# Side-chain chemistry at an antibody interface with a PIN domain

A binder to a surface of mixed polarity must cover nonpolar side chains without depriving nearby charged groups of water or a partner. The site considered here, formed by helices and loops of a PIN domain-containing protein from Pseudomonadota, poses this problem to an antibody Fv.

Target sequence: MKAVDTNIIVRYVTQDDPSQSPIAEHFLLTNECFISDTVLLETAWVLRSSYRMRRKDLAATLRDILRLPSVCVADRDLVEWAIHRFEAGADFADMMHILGGRDTDGFVSFETNLAGLAGSSSPIPVETLA

Starting Fv: VH: QVQLQESGPGLVKPSETLSLTCTVSGFYNTFFQAHWVRQAPGKGLEWLGVINFRESTSYNTPFTSRLTISVDTSKNQFSLKLSSVTAADTAVYYCARYSGLGGDHWGQGTLVTVSS VL: EIVLTQSPDFQSVTPKEKVTITCRASQSVDFLLHWYQQKPDQSPKLLIKHATVLESGIPSRFSGSGSGTDFTLTINSLEAEDAATYYCQQSLGGIYTFGQGTKLEIK

Predicted starting complex, target first:
Amino acid sequence: MKAVDTNIIVRYVTQDDPSQSPIAEHFLLTNECFISDTVLLETAWVLRSSYRMRRKDLAATLRDILRLPSVCVADRDLVEWAIHRFEAGADFADMMHILGGRDTDGFVSFETNLAGLAGSSSPIPVETLA
Amino acid sequence: QVQLQESGPGLVKPSETLSLTCTVSGFYNTFFQAHWVRQAPGKGLEWLGVINFRESTSYNTPFTSRLTISVDTSKNQFSLKLSSVTAADTAVYYCARYSGLGGDHWGQGTLVTVSS
Amino acid sequence: EIVLTQSPDFQSVTPKEKVTITCRASQSVDFLLHWYQQKPDQSPKLLIKHATVLESGIPSRFSGSGSGTDFTLTINSLEAEDAATYYCQQSLGGIYTFGQGTKLEIK
């Protein structure tokens, strides 16, 4: 199993490079690959900001990446939660940050709407500082 | 479930331009490679060209002077124009679409006959 | 320009037999070799991509091997529905080329 960089995923998903995209696809299809939370976050950001993917399309794309048989992530259920909340309107980076704190007593923020955006299925409580 | 459908005239006169459209339905993927492939009666498959989501094109060498592939993302369509046709251009024309996550999809093919 | 040469052009085969089809490229295409099946009066269907990777929904009796210039498609236990023409295709550098095809008939 090998961890992959964001560009491997982006070249595969977008097929935008006639040299690198086939290589990236071949690697992802023929090797056991780990995608870290930070790489998932960066992938989402690149696809949204550089390729202008709409929220619904990006959520579907992230789910399809997780469904690749060769792909492993640290916590599939929590990544699925983050994608679900993102599709419903939450910021994906915020959801991934909350997920990153999953072994703590809670996530603290100044954002008044974050607890609602994370929802009742949040892995940890979300507290607003006043 | 992605579906592709070729459309256009089934009969084209020699020296005129063959024009086909492929309509894609059941699809929300931003990223694609869209291909045109043809097959003369009783013959093998011949790749004509490709266009991607950035509208970058590549054409098979014999067709570079006669072939134009274009895309209209607002209509989920891509098109082929082949100029100066002869009887040798009589074939079944297929459109096909590939995306890394979405896989491979082909239309049913449409016969175009070049005849006076 | 890359030329793909398939062998044989035609093969008459008995059900349950193992069938092999070869594809030779005029220069290395690395792993960028794909196999298509076309049944009579149907559109082509992708069977194998990147020489060895079975496409989703394709029966496990199909397999591919090779790299560089020499590639093989194998059907390990032929079924009657496998009567079709098989094409290899290369995609090096974003330029695509088909082999001439191999027609398989039953009996």

HC and LC denote the binder's heavy and light chains, with residues numbered sequentially along each. All structures and mutation effects are inferred from computational predictions rather than measured. Each step is compared with the parent sequence, the best design up to that point.

## 1. HC Phe31→Thr and LC Lys49→Met

HC Phe31, in CDR-H1, lies against target Val13, Thr14, Leu47, Tyr51 and Met53. Framework residue LC Lys49 forms a salt bridge with target Glu25 and touches Leu29. With threonine and methionine in place, the Fv is predicted to bind worse, and the parent sequence stands.

HC Thr31 reaches only target Thr14 and Met53. LC Met49 keeps the lysine's neighbours but cannot pair charges. Either loss could outweigh the gains elsewhere, which include a hydrogen bond from LC His50 to target Glu25.

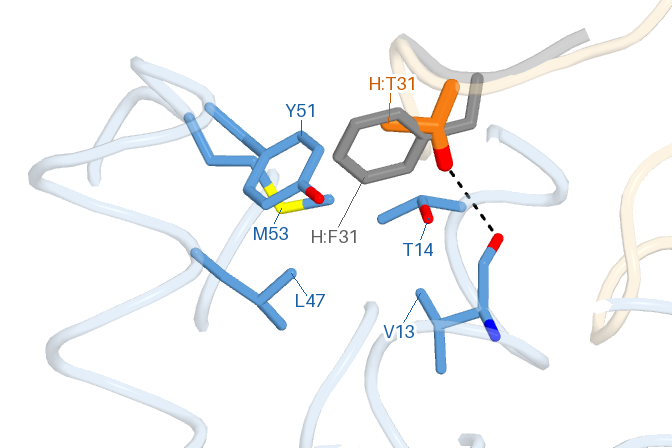
HC Phe31→Thr, with the old side chain gray, the new one orange, and target Val13, Thr14, Leu47, Tyr51 and Met53 blue. Dashes in these pictures mark polar contacts in a single prediction; the text follows the consensus of the predictions, so the two can differ.

## 2. HC Tyr98→Lys and LC Leu32→Phe

HC Tyr98, in CDR-H3, hydrogen-bonds to target Glu25, while LC Leu32, in CDR-L1, rests on target Pro22. The computed effect of the pair is unfavorable, and neither is kept.

HC Lys98 finds no stable partner, and the LC Lys49 salt bridge disappears. LC Phe32 adds target Ile23, but LC Phe31 loses target Pro22 and Ile23, suggesting that the adjacent rings compete for space.

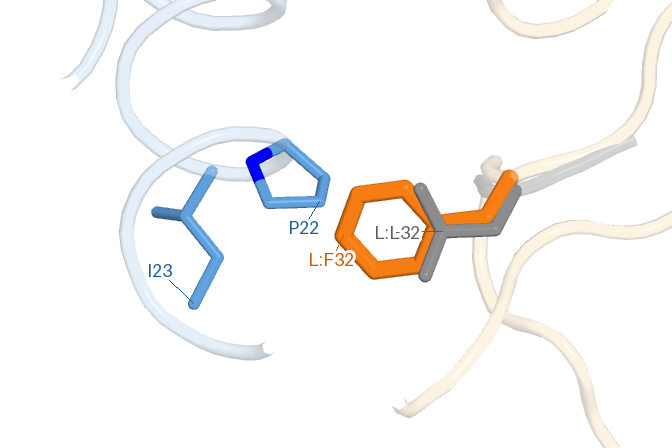
LC Leu32→Phe beside target Pro22 and Ile23.

## 3. HC Phe31→Tyr and HC Tyr98→Ala

HC Phe31 covers the patch around target Val13 and Leu47, and HC Tyr98 bonds to target Glu25. Swapping in tyrosine and alanine gives a weaker predicted binder, which is set aside.

HC Tyr31 loses target Val13 and Leu47, and HC Ala98 appears too short to reach the target. HC Phe53 also leaves target Thr14. Both mutations may contribute.

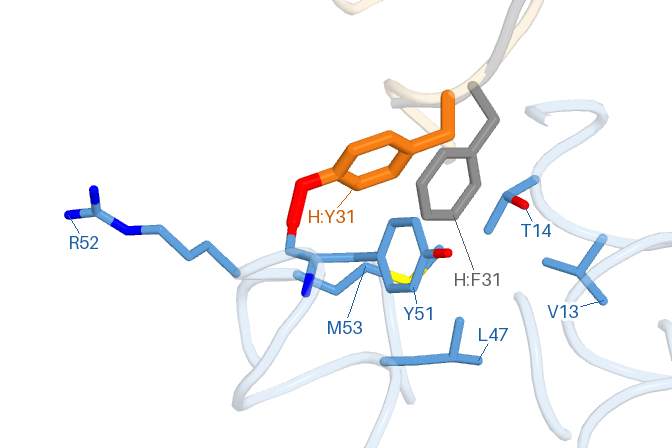
HC Phe31→Tyr with target Val13, Thr14, Leu47, Tyr51, Arg52 and Met53.

## 4. HC Phe53→Met and HC Arg54→Tyr

In CDR-H2, HC Phe53 contacts target Thr14, Asp16 and Tyr51, and HC Arg54 forms a salt bridge with that aspartate. The variant is modelled to engage the target about as strongly as the parent sequence, which is retained.

HC Met53 makes no persistent contact, but HC Tyr54 settles against target Asp16 and Tyr51. The new ring may compensate for the one removed next door.

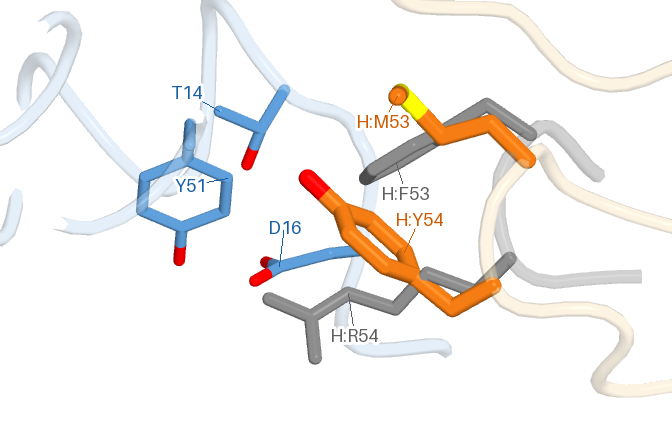
HC Phe53→Met and HC Arg54→Tyr near target Thr14, Asp16 and Tyr51.

## 5. HC Phe31→Tyr and HC Leu101→Asp

HC Leu101, in CDR-H3, sits among target Tyr12, Val13, Asp64, Ile65 and Leu68, and HC Phe31 occupies the adjoining nonpolar patch. With both mutations in place, binding is expected to be far worse, and they are discarded.

No reliable binding arrangement emerges, so new contacts cannot be assigned. A carboxylate would plausibly be costly among nonpolar groups and near target Asp64, although the tyrosine may share responsibility.

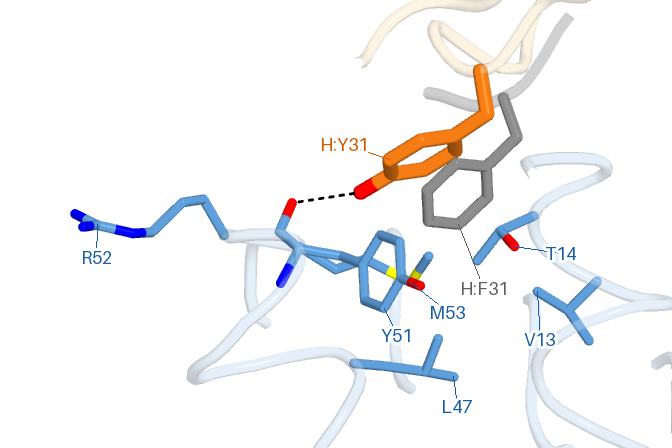
HC Phe31→Tyr alongside target Val13, Thr14, Leu47, Tyr51, Arg52 and Met53.

## 6. LC Val53→Ile

LC Val53, in CDR-L2, touches Leu29 on a target helix. The predicted effect of isoleucine is favorable, and it enters the parent sequence.

LC Ile53 spans target Leu29 and Thr30. Its extra carbon probably extends the packing along the helix while preserving the branched shape. The gain comes even though, in this model, LC Lys49 leaves target Leu29 and LC His50 loses its hydrogen bond to target His26.

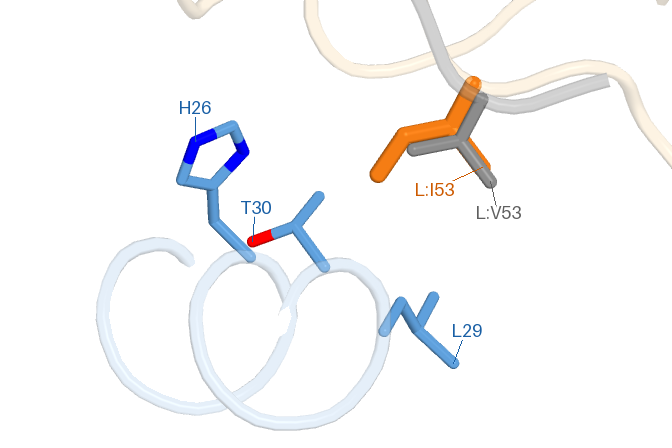
LC Val53→Ile beside target His26, Leu29 and Thr30.

## 7. HC Gly100→Ala and LC Gly94→Asn

HC Gly100, in CDR-H3, makes a backbone hydrogen bond to target Tyr12, and LC Gly94, in CDR-L3, grazes target Pro18. The variant is predicted to engage the target more strongly, and both mutations are carried forward.

HC Ala100 fits against target Tyr12 and Gln15, and LC Asn94 against target Pro18. HC Leu101 trades target Ile65 for Thr61. Replacing glycines may fill small gaps and restrain the loops, but neither mutation can be credited separately.

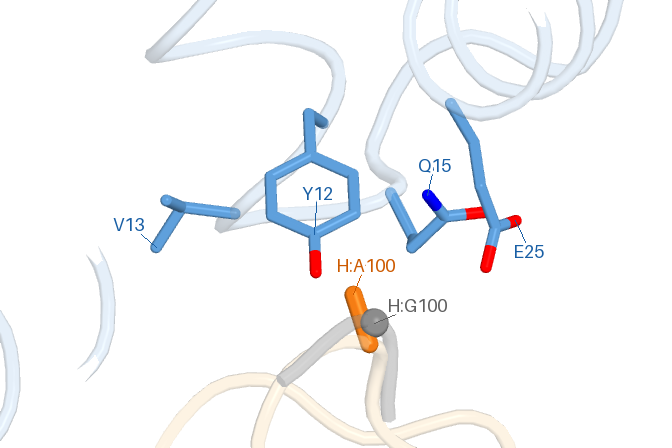
HC Gly100→Ala with target Tyr12, Val13, Gln15 and Glu25.

## 8. HC Phe31→Tyr

This mutation, now made alone, adds a hydroxyl to the ring contacting target Val13, Thr14, Leu47, Tyr51 and Met53. The swap yields a far weaker predicted binder, so phenylalanine stays.

HC Tyr31 gains a hydrogen bond to the backbone of target Tyr51 but again loses Val13 and Leu47. Accommodating the hydroxyl apparently draws the ring away from these aliphatic side chains, a cost the new bond does not repay.

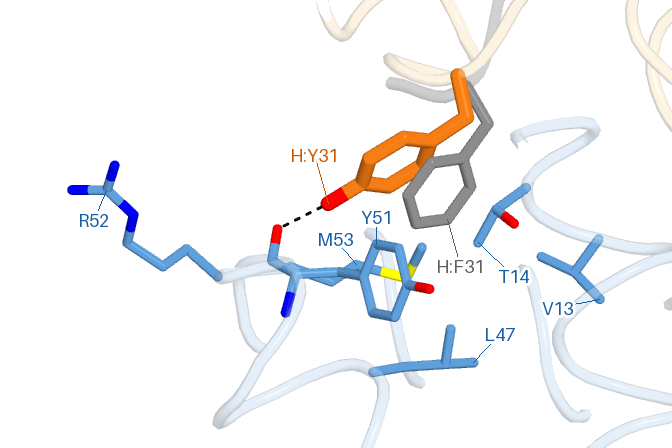
HC Phe31→Tyr and target Val13, Thr14, Leu47, Tyr51, Arg52 and Met53.

## 9. HC Asn29→Arg and HC Leu101→Phe

HC Asn29, in CDR-H1, has no consistent target partner, whereas HC Leu101 now contacts target Tyr12, Val13, Thr61 and Asp64. With arginine and phenylalanine in place, modelled binding is far worse, and the pair is dropped.

The Fv docks differently. HC Phe101 exchanges target Tyr12 and Thr61 for Ile65 and Leu68, while HC Arg29 remains unengaged. The ring may be too bulky for the leucine's site, though an indirect effect of the arginine is possible.

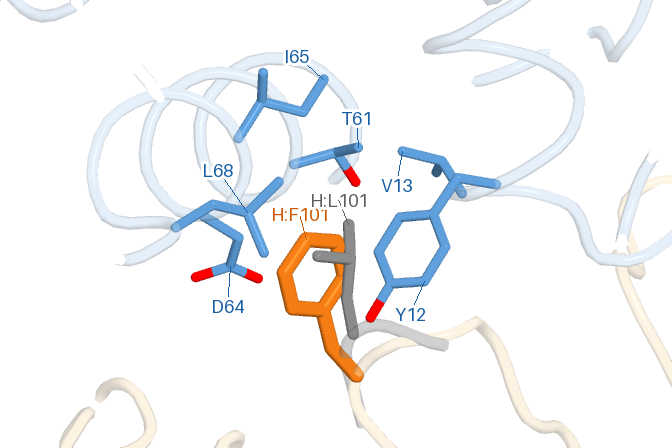
HC Leu101→Phe among target Tyr12, Val13, Thr61, Asp64, Ile65 and Leu68.

## 10. HC Tyr28→Leu and LC Phe31→Trp

HC Tyr28, in CDR-H1, brushes target Asp57, and LC Phe31, in CDR-L1, lies across target Pro22, Ile23 and His26. The computed effect is unfavorable, leaving the parent sequence unchanged.

LC Trp31 covers the same residues despite its larger ring, and HC Leu28 loses only a marginal contact. These small differences do not explain the result.

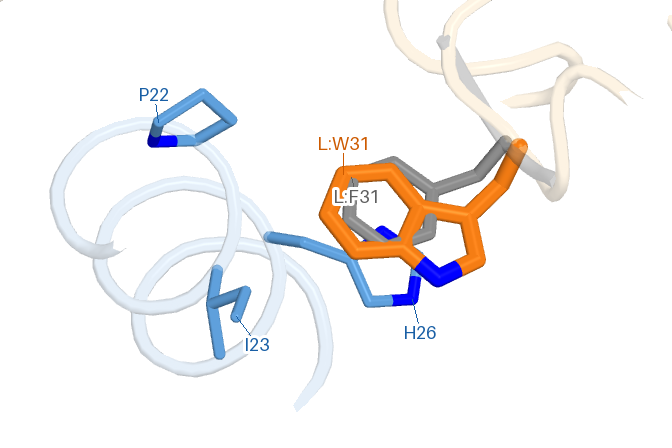
LC Phe31→Trp beside target Pro22, Ile23 and His26.

## 11. HC Thr30→Ile and LC Leu32→Phe

HC Thr30, in CDR-H1, skims target Met53 and Asp57, and LC Leu32 meets target Pro22. Swapping in isoleucine and phenylalanine produces a weaker predicted binder, and neither is retained.

HC Ile30 remains peripheral. LC Phe32 keeps target Pro22, but LC Phe31 loses it, as in step 2. The recurrence supports crowding between the rings, although neither step isolates that effect.

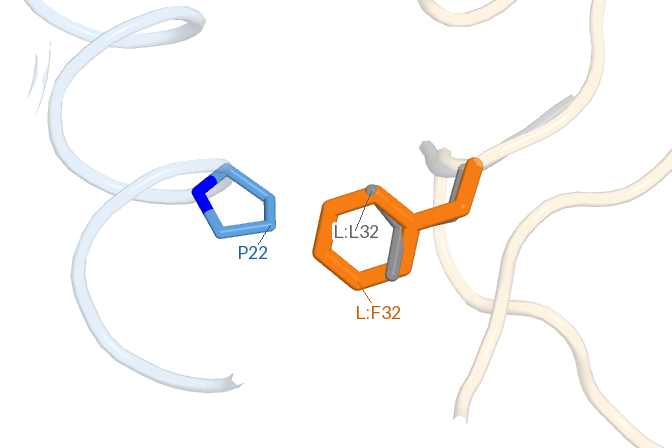
LC Leu32→Phe next to target Pro22.

## 12. HC Phe31→Arg

A flexible cation replaces the ring lying on target Val13, Thr14, Leu47, Tyr51 and Met53. The variant is expected to engage the target far less strongly than the parent sequence and is rejected.

The Fv cannot be placed with confidence. This largely nonpolar patch probably offers little compensation for stripping water from a guanidinium group.

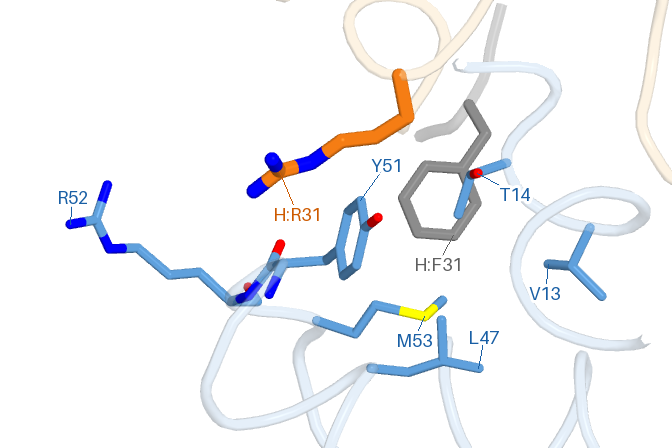
HC Phe31→Arg, overlaid on the earlier design's pose, with target Val13, Thr14, Leu47, Tyr51, Arg52 and Met53.

## 13. HC Gln33→Thr and HC Ser56→Asp

HC Gln33, in CDR-H1, just reaches target Gln15, while HC Ser56, in CDR-H2, has no lasting contact. With both mutations in place, the Fv is predicted to bind worse, and the parent sequence stands.

Neither new residue holds a target contact, and HC Arg54 adds packing against target Asp16. The contacts offer no clear cause for the decline.

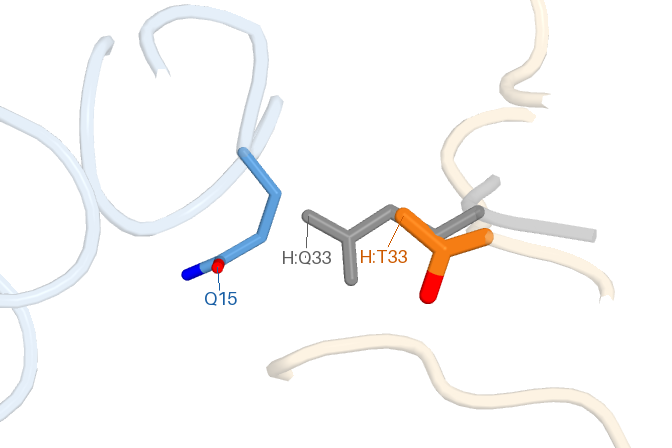
HC Gln33→Thr near target Gln15.

## 14. HC Ala100→Leu and LC His50→Gln

HC Ala100 adjoins target Tyr12 and Gln15. LC His50, in CDR-L2, contacts target Pro22, Glu25 and His26, and in the current parent sequence again hydrogen-bonds to the last of these. The predicted effect is strongly unfavorable, and neither mutation is kept.

The modelled complex is too uncertain to interpret. Leucine may overfill a space suited to alanine, glutamine may fail to replace the histidine ring, or both.

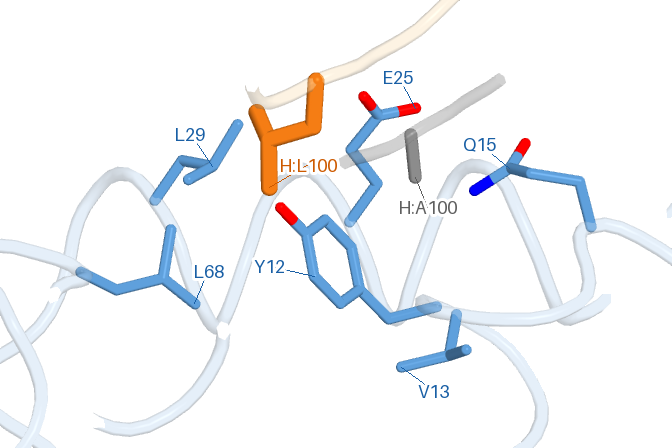
HC Ala100→Leu, overlaid on the earlier design's pose, with target Tyr12, Val13, Gln15, Glu25, Leu29 and Leu68.

## 15. HC Gln33→Leu and HC Asp104→Glu

HC Gln33 makes glancing contact with target Gln15, and HC Asp104, in CDR-H3, has no regular target partner. Swapping in leucine and glutamate gives a stronger predicted binder, which becomes the parent sequence.

Both HC Leu33 and HC Tyr98 now press against target Gln15, while HC Glu104 stays unengaged. Closer packing around the glutamine is a plausible cause, but an indirect contribution from the glutamate cannot be excluded.

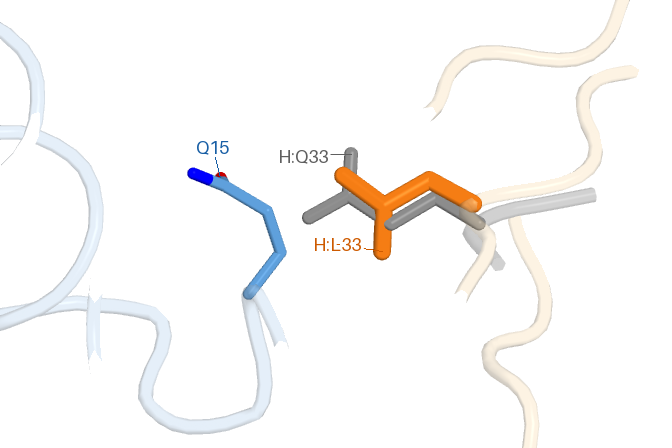
HC Gln33→Leu near target Gln15.

## 16. HC Tyr98→Leu

HC Tyr98 now combines packing against target Gln15 with its hydrogen bond to target Glu25. The leucine variant is computed to engage the target far less strongly, so tyrosine remains.

HC Leu98 keeps neither contact. HC Phe53 also loses target Thr14 and Asp16, and the HC Arg54 salt bridge breaks. Since lysine and alanine likewise fail to engage, this position seems to need the reach of the ring and its hydroxyl, which may also help seat CDR-H2.

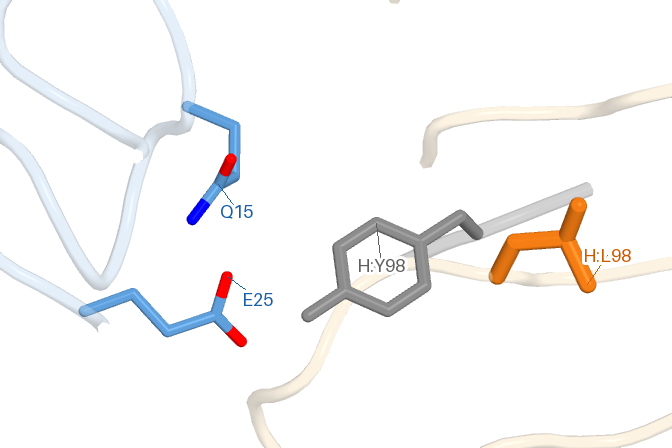
HC Tyr98→Leu with target Gln15 and Glu25.

## 17. HC Leu33→Arg

HC Leu33 presents a nonpolar surface to target Gln15. With arginine in its place, predicted binding is worse, and leucine is retained.

HC Arg33 hydrogen-bonds to the glutamine instead of packing against it. That bond probably does not offset the lost packing and the cost of partly burying a charge.

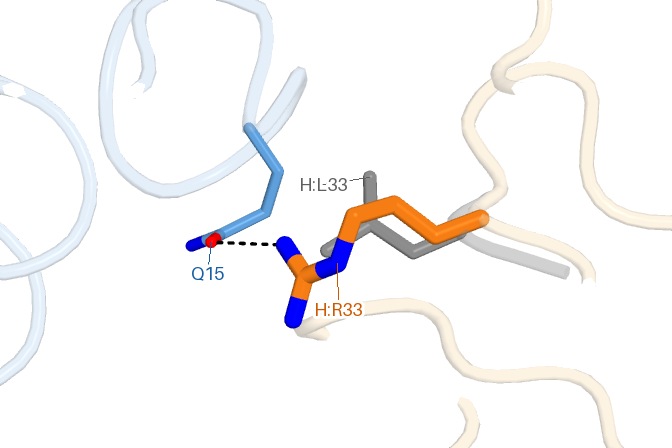
HC Leu33→Arg near target Gln15.

## The resulting design and the target's preferences

The best design is that of step 15, with far better predicted binding than the starting Fv. It carries HC Gln33→Leu, HC Gly100→Ala, HC Asp104→Glu, LC Val53→Ile and LC Gly94→Asn, and its interface is modelled with confidence.

Final Fv: VH: QVQLQESGPGLVKPSETLSLTCTVSGFYNTFFLAHWVRQAPGKGLEWLGVINFRESTSYNTPFTSRLTISVDTSKNQFSLKLSSVTAADTAVYYCARYSALGGEHWGQGTLVTVSS VL: EIVLTQSPDFQSVTPKEKVTITCRASQSVDFLLHWYQQKPDQSPKLLIKHATILESGIPSRFSGSGSGTDFTLTINSLEAEDAATYYCQQSLGNIYTFGQGTKLEIK

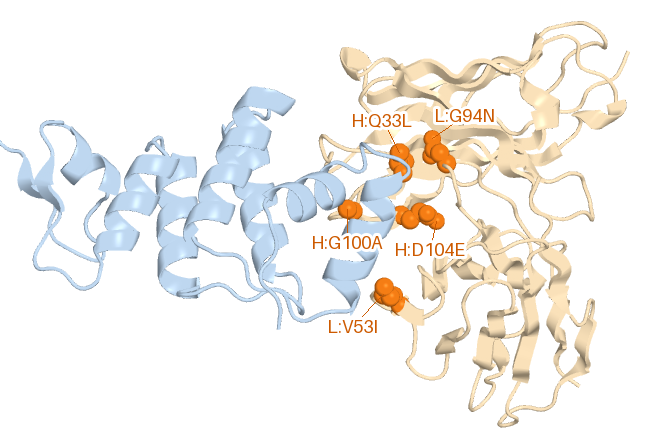
The whole final complex, with the target pale blue, the binder pale orange and side chains that differ from the start as orange spheres.

The predictions most clearly favor phenylalanine at HC 31, reaching target Val13 and Leu47, and tyrosine at HC 98, spanning target Gln15 and Glu25. Paired mutations give less direct support for leucine at HC 101, against target Tyr12 and Val13. The same holds for LC Phe31, Leu32 and His50 around target Pro22, and for the salt bridge from LC Lys49 to target Glu25. CDR-H2 appears more tolerant, accepting an aromatic ring at either HC 53 or HC 54.

Around this core, the predictions favor modest additions of packing. Isoleucine at LC 53 helps on its own. Alanine at HC 100, asparagine at LC 94 and leucine at HC 33 each belong to a favorable pair. The predictions disfavor polar or charged replacements at HC 31, even tyrosine, as well as loss of the HC 98 tyrosine and arginine at HC 33. More tentatively, they argue against charge or extra bulk at HC 101 and larger side chains at HC 100, LC 31 and LC 32. Where a new hydrogen bond comes at the expense of close nonpolar packing, they favor keeping the packing.